# Tuning a nanobody against ribonuclease P protein component 4

The target is ribonuclease P protein component 4 from an unclassified Candidatus Micrarchaeota archaeon.

Target sequence: MKRGNQPGSDEIARGRVERLLELAVETYGRDPELAGKYVARARKIAQKHRFSISSKLYCKKCGVPRIPGRTVRVRIKSQTLLYTCLSCNNVKKYSYSSKKTKG

Starting nanobody, numbered sequentially along the chain: EVQLVESGGGLVQPGGSLRLSCTTSTSFLRYYPMGWYRQAPGKQRELVASIVYEGDTDYADSMKGRFTISRDNARNTVFLEMNNLTTEDTAVYYCNAPGPLVFDDSEQYWGQGTQVTVSS

Predicted starting complex, target first:
Amino acid sequence: MKRGNQPGSDEIARGRVERLLELAVETYGRDPELAGKYVARARKIAQKHRFSISSKLYCKKCGVPRIPGRTVRVRIKSQTLLYTCLSCNNVKKYSYSSKKTKG
Amino acid sequence: EVQLVESGGGLVQPGGSLRLSCTTSTSFLRYYPMGWYRQAPGKQRELVASIVYEGDTDYADSMKGRFTISRDNARNTVFLEMNNLTTEDTAVYYCNAPGPLVFDDSEQYWGQGTQVTVSS
């Protein structure tokens, strides 16, 4: 008999979060308020299941989905990605280049 | 689930050309920084080219002028056009986005890669 042959609730929750983030981006142009609600729902699911969504995907301060050229400006400076929210001007920095897995 | 799928590799003679494609499984990644990396046997994975936003591109010095990175956000696809290939370009080529992409505790998503072999 197989052990654990179904995805756990955590993996299912991560899938739901990914779909909500897709909807937020797809919806923003037509209904920015609804797009923000999709982000808020995704965040609540993540909180319930004790994982965190990358801040590259939404502004932590004002909750809008990050869409370069519409809701966020992305610049490179000295090996750093600078994300500036165009809605609330919050700035978030990330390393530009990194190695993540075995080569 | 987020997936990155590379295609377009193969066997080519020196001086030849190939066009690699990287398609993402989700539309929210179409706007994010993407890069092409390669790994030859026994070597570390190295950056080949990157594209950040609205066509902002960067290349490793040895690829400059021979390789072109581009993206088609409507198709969720990033391309690498490789011209004037030499045997030193033989490697597995991967597309990737920098850093943890969706969840803070996840690995970056890498595809299986696409093999490029330049041989007479």

All structures and effects described here come from computation, not from laboratory measurement.

## 1. Phe28 to Val and Tyr31 to His

In the nanobody's CDR1, Phe28 rests on target Glu18, Leu21 and Glu22, while Tyr31 lies against Val25, Ile67 and Pro68. With both replaced, predicted binding is weaker than for the starting design, our template. The variant has no reliable pose. Lost nonpolar surface may be the cause, though neither substitution is isolated.

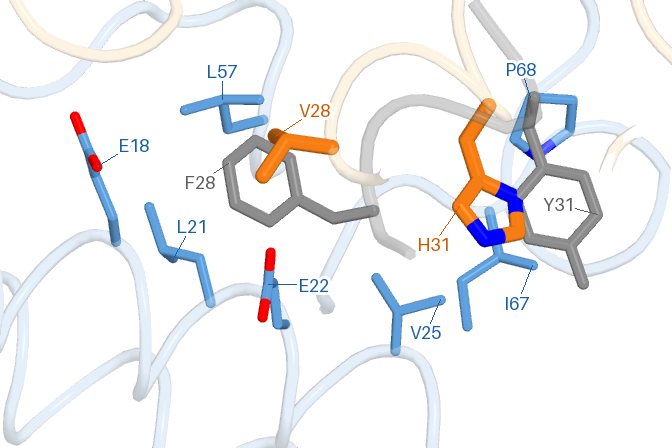
Phe28 to Val and Tyr31 to His near target Leu21, Val25 and Pro68, with old side chains gray, new ones orange and target residues blue. Only one of the repeated predictions is pictured each time, with dashes for its possible hydrogen bonds; the text follows the consensus of the predictions, so the two can differ.

## 2. Tyr31 to Lys

Here Tyr31 alone changes, giving up the ring that covers target Val25, Ile67 and Pro68. The substitution is expected to reduce affinity, and the binding mode becomes uncertain. A flexible, charged chain probably suits this greasy patch less well.

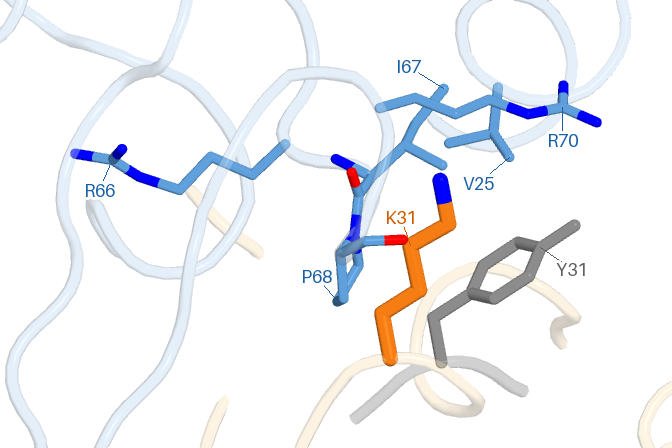
Tyr31 to Lys, overlaid on the template pose near target Val25, Ile67 and Pro68.

## 3. Val52 to Lys

Val52 in CDR2 nestles against the target's strand residues Val74 and Ile76. The lysine variant is inferior by the score and finds no dependable placement. Burying a charge among hydrophobic side chains is a likely cost.

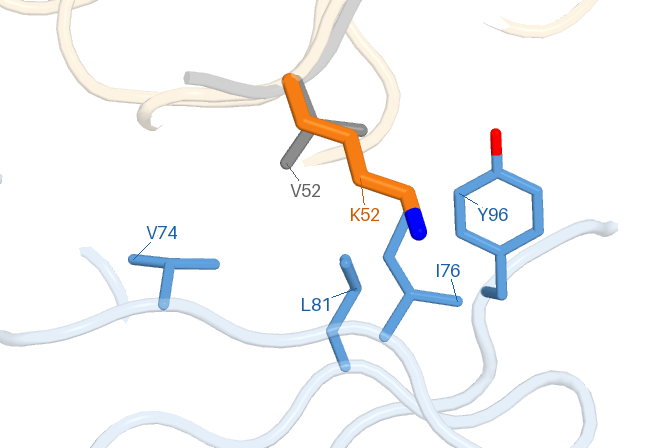
Val52 to Lys, overlaid on the template pose beside target Val74 and Ile76.

## 4. Asp104 to Gly

Asp104 in CDR3 touches target Ser52, and their backbones share a hydrogen bond. Predicted binding is weaker with glycine, and the pose is unresolved. Glycine could still make the backbone bond, so the aspartate side chain may matter, perhaps by steadying the loop.

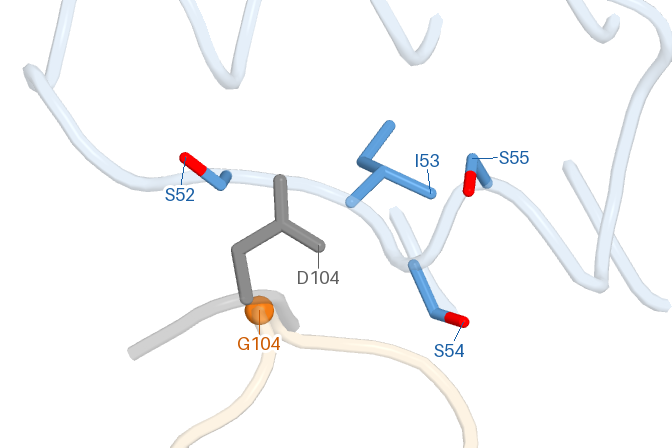
Asp104 to Gly beside target Ser52, Ile53 and Ser54.

## 5. Tyr53 to Val and Asp105 to Tyr

Tyr53 in CDR2 leans on target Pro68, and Asp105 in CDR3 forms a salt bridge with Arg14. Together the substitutions are expected to reduce affinity. No convincing complex emerges, and either the missing ring or the change at 105 could be responsible.

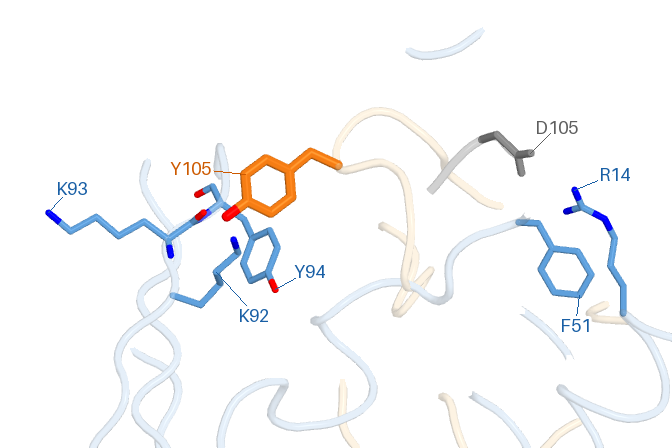
Asp105 to Tyr, overlaid on the template pose near target Arg14 and Phe51.

## 6. Ser106 to Asp

Ser106 in CDR3 has no consistent contact with the target. Aspartate makes predicted binding stronger, and this variant becomes the template. Asp106 only grazes target Arg14, while nanobody Pro98 gains contact with Leu81. Extra negative charge plausibly complements this basic region.

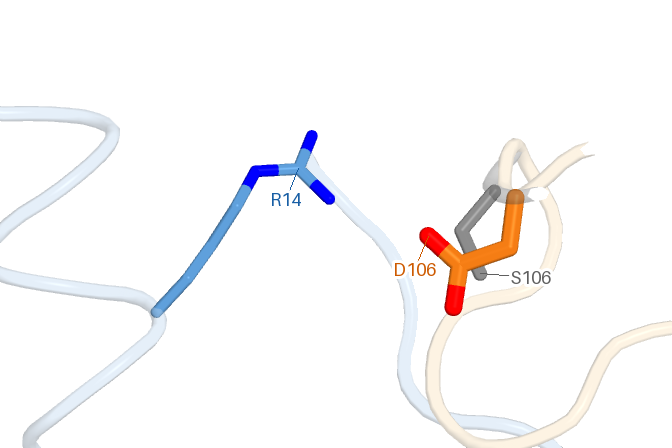
Ser106 to Asp near target Arg14.

## 7. Met34 to Tyr

Met34 in CDR1 just brushes target Tyr96. By the score, tyrosine is far inferior, and it yields no trustworthy pose. This position usually points into a nanobody's core, so the ring may disturb the fold.

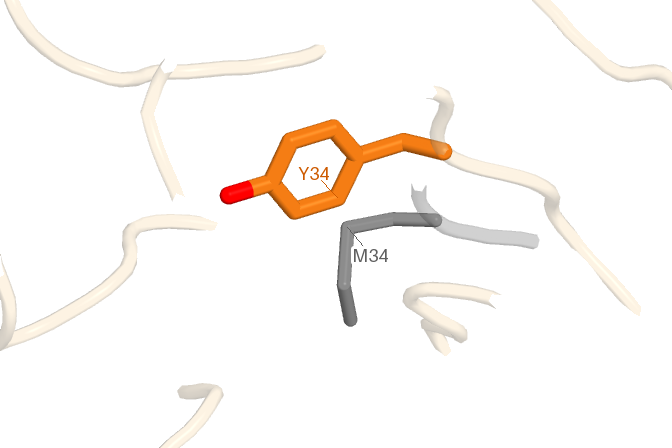
Met34 to Tyr, with no target residue close enough to draw.

## 8. Asp58 to Tyr

Asp58 in CDR2 makes no lasting target contact in this template. The substitution is expected to reduce affinity sharply, and the docking is uncertain. The template's contacts do not explain the loss.

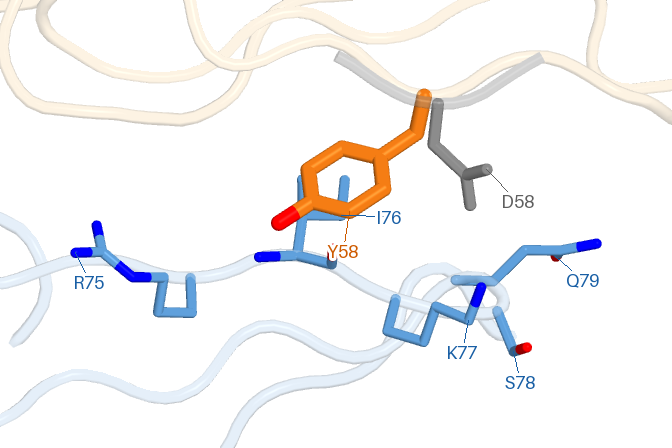
Asp58 to Tyr, overlaid on the template pose near target Ile76, Lys77, Ser78 and Gln79.

## 9. Asp104 to Tyr

Asp104 now has a further hydrogen bond to target Ser52 alongside the backbone one. With tyrosine, predicted binding is much weaker and no clear pose forms. Since both removing and enlarging the side chain hurt, the site seems to prefer a compact acidic group.

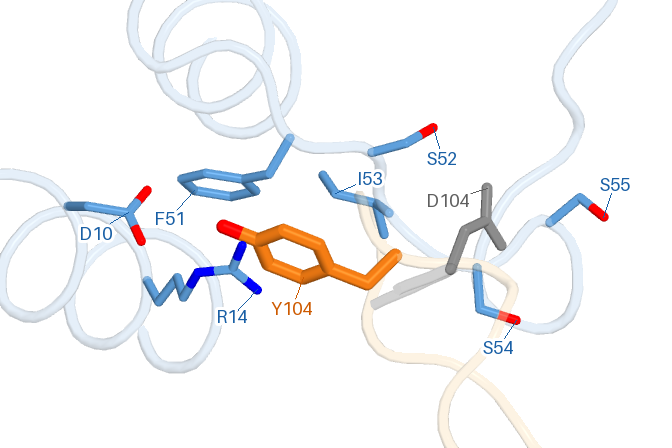
Asp104 to Tyr, overlaid on the template pose near target Arg14 and Ser52.

## 10. Pro98 to Ile and Leu101 to Arg

In CDR3, Pro98 contacts target Leu81 and Tyr96 and makes a backbone hydrogen bond to Lys56. Leu101 skims Ser54 and Leu57. The pair is superior by the score and enters the template.

The nanobody shifts. Ile98 keeps only the Tyr96 contact, and Arg101 hardly reaches Ser54. Nanobody Tyr37 gains a hydrogen bond to target Gln79, while Glu54 meets Gly69 and bonds to the Val74 backbone. Phe28 leaves target Glu22, Tyr32 leaves Lys56, and Asp104 loses its backbone bond to Ser52. The benefit may come from this reseating, but cannot be assigned to either substitution.

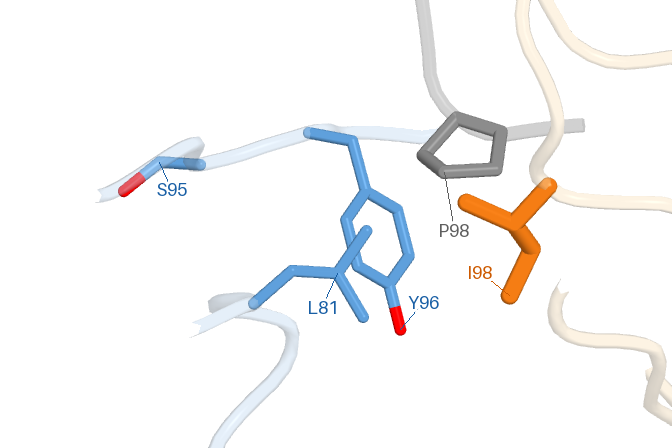
Pro98 to Ile near target Leu81 and Tyr96.

## 11. Pro33 to Leu and Asp56 to Phe

Pro33 in CDR1 sits on target Leu81. Asp56 in CDR2 lies along Arg75 and Ile76 and hydrogen-bonds to the latter's backbone. Predicted binding is far weaker for this variant, which lacks a credible pose. Phenylalanine's side chain cannot make that bond, and leucine may reshape CDR1; either could matter.

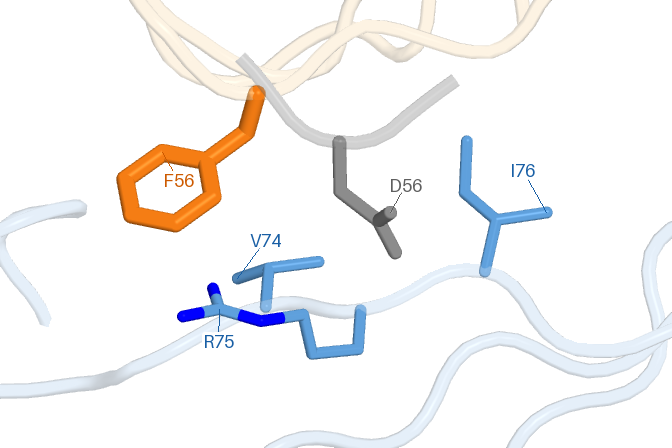
Asp56 to Phe beside target Val74, Arg75 and Ile76.

## 12. Arg30 to Asp and Asp105 to Gly

Neither Arg30 in CDR1 nor Asp105 in CDR3 steadily touches the target at this stage. The combination is expected to enhance affinity greatly, and it becomes the template.

The new residues make no steady contacts either. Elsewhere, nanobody Tyr37 and Ile98 settle against target Ser98, and Val102 reaches Leu21. Tyr37 gives up its bond to Gln79, and Asp56 stops packing on Ile76. The effect looks indirect: Asp30 may suit the positively charged target, or Gly105 may let CDR3 relax.

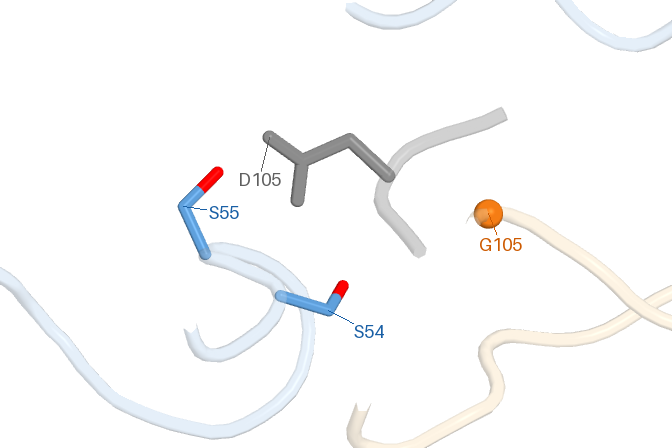
Asp105 to Gly near target Ser54 and Ser55.

## 13. Gly35 to Asn and Arg101 to Met

Gly35 in CDR1 lightly touches target Tyr96, and Arg101 in CDR3 grazes Ser54 and Leu57. The variant proves far inferior by the score. Asn35 adds a hydrogen bond to Tyr96 and Met101 remains peripheral, but nanobody Asp104 loses the salt bridge it makes with Arg14 in the template. That loss may outweigh the new bond.

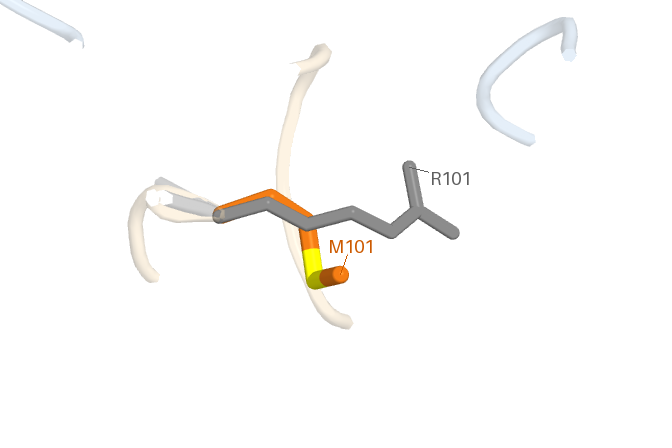
Arg101 to Met, with no target residue near enough to show.

## 14. Glu54 to Asp

Glu54 in CDR2 contacts target Gly69 and Arg73 and hydrogen-bonds to the Val74 backbone. Predicted binding is essentially unchanged, so the template keeps glutamate. Asp54 bonds to the backbones of Gly69 and Val74 and forms a salt bridge with Arg75, while nanobody Tyr53 gains contact with Gly69. Either acid apparently finds suitable partners.

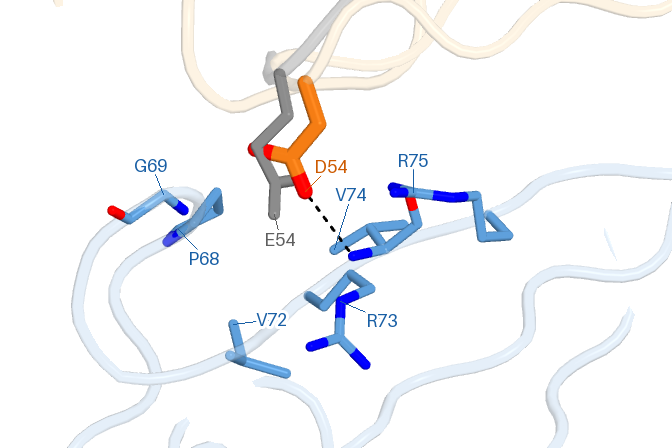
Glu54 to Asp among target Gly69, Arg73, Val74 and Arg75.

## 15. Tyr31 to Val and Asp58 to Asn

Tyr31 covers target Pro68. Asp58 now lies against Ile76 and Lys77, hydrogen-bonding to the backbones of Ser78 and Gln79. Changing both is expected to reduce affinity substantially.

Val31 has no steady contact, and Asn58 retains only Ile76 and Ser78. Nanobody Gln108 and Trp110 leave target Ser98, although Ser50 gains a bond to Tyr96. The lost ring and lost charge may both contribute, in line with the single substitutions at these positions.

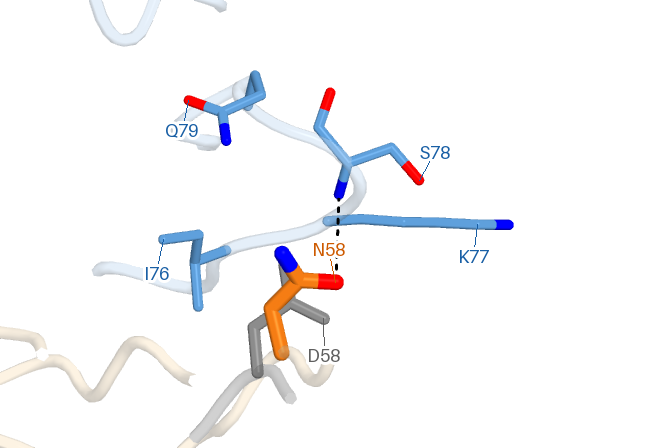
Asp58 to Asn beside target Ile76, Lys77, Ser78 and Gln79.

## 16. Ser50 to Phe

Ser50 in CDR2 sits against target Tyr96. Phenylalanine makes predicted binding much weaker. It still touches Tyr96, and nanobody Asp58 gains a hydrogen bond there, but Pro33 loses Tyr96, Tyr37 loses Ser98 and Asp58 loses Lys77. The ring probably crowds its neighbors away from the target.

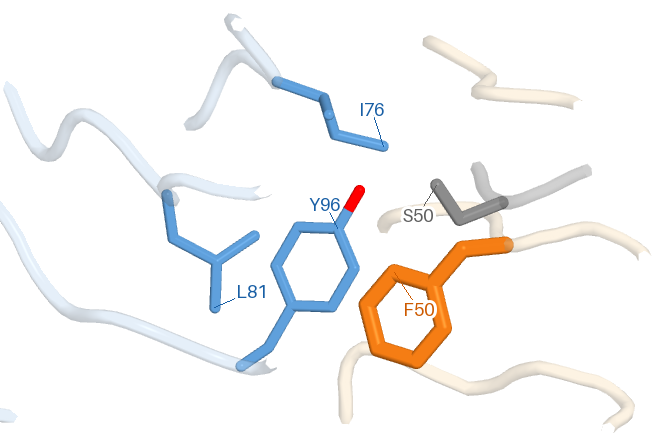
Ser50 to Phe near target Ile76, Leu81 and Tyr96.

## 17. Ile98 to Pro and Gln108 to Asp

In CDR3, Ile98 contacts target Tyr96 and Ser98, and Gln108 also rests on Ser98. This variant is inferior by the score.

Pro98 keeps only Tyr96, while Asp108 hydrogen-bonds to Ser98. Nanobody Gly35, Tyr37 and Leu47 gain contacts with Tyr96, but Tyr37 leaves Ser98 and Pro100 leaves Lys56 and Leu57. The loop may fit less well, though the two substitutions cannot be separated.

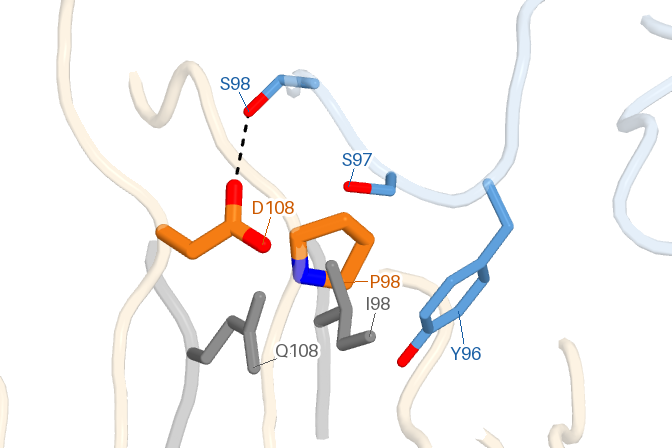
Ile98 to Pro and Gln108 to Asp near target Tyr96, Ser97 and Ser98.

## What this target wants from a binder

The best design is variant 12, which carries Arg30 to Asp, Pro98 to Ile, Leu101 to Arg, Asp105 to Gly and Ser106 to Asp. Its interface is confidently modelled, and its predicted binding is far stronger than at the start.

Final sequence: EVQLVESGGGLVQPGGSLRLSCTTSTSFLDYYPMGWYRQAPGKQRELVASIVYEGDTDYADSMKGRFTISRDNARNTVFLEMNNLTTEDTAVYYCNAIGPRVFDGDEQYWGQGTQVTVSS

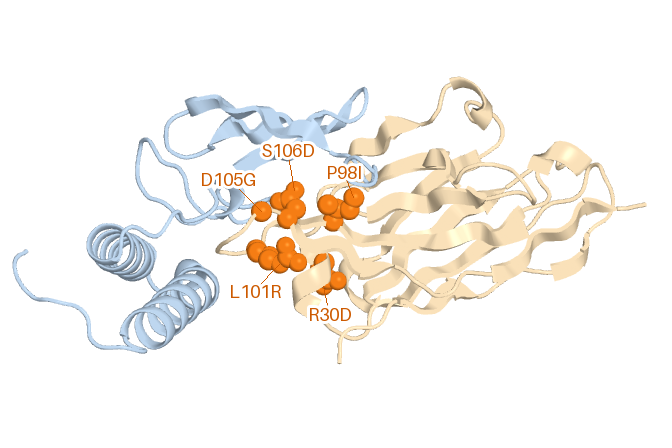
The final complex, with the target pale blue, the nanobody pale orange and side chains that differ from the start as orange spheres.

The predictions favor nonpolar side chains on the target's hydrophobic patches: Tyr31 and Tyr53 on Pro68, Val52 on Val74 and Ile76, and Pro33 and Ile98 around Tyr96. In CDR3, Pro100, Val102 and Phe103 cover a surface that includes target Val17, Leu21, Phe51 and Leu57, although these three were never varied. Framework Tyr37 and Trp110 meet target Ser98.

They also favor well-placed acids. Nanobody Glu54 (or Asp), Asp56 and Asp58 bond to the target backbone between Val74 and Gln79, while Asp104 pairs with Arg14 and Asp106 with Lys56. Asp30 with Gly105, and Ile98 with Arg101, are best kept as the pairs in which they helped.

The predictions argue against lysine at nanobody positions 31 and 52, aromatic rings at 34, 50, 58 and 104, and glycine at 104. They give little reason to chase a new hydrogen bond at the expense of surrounding contacts.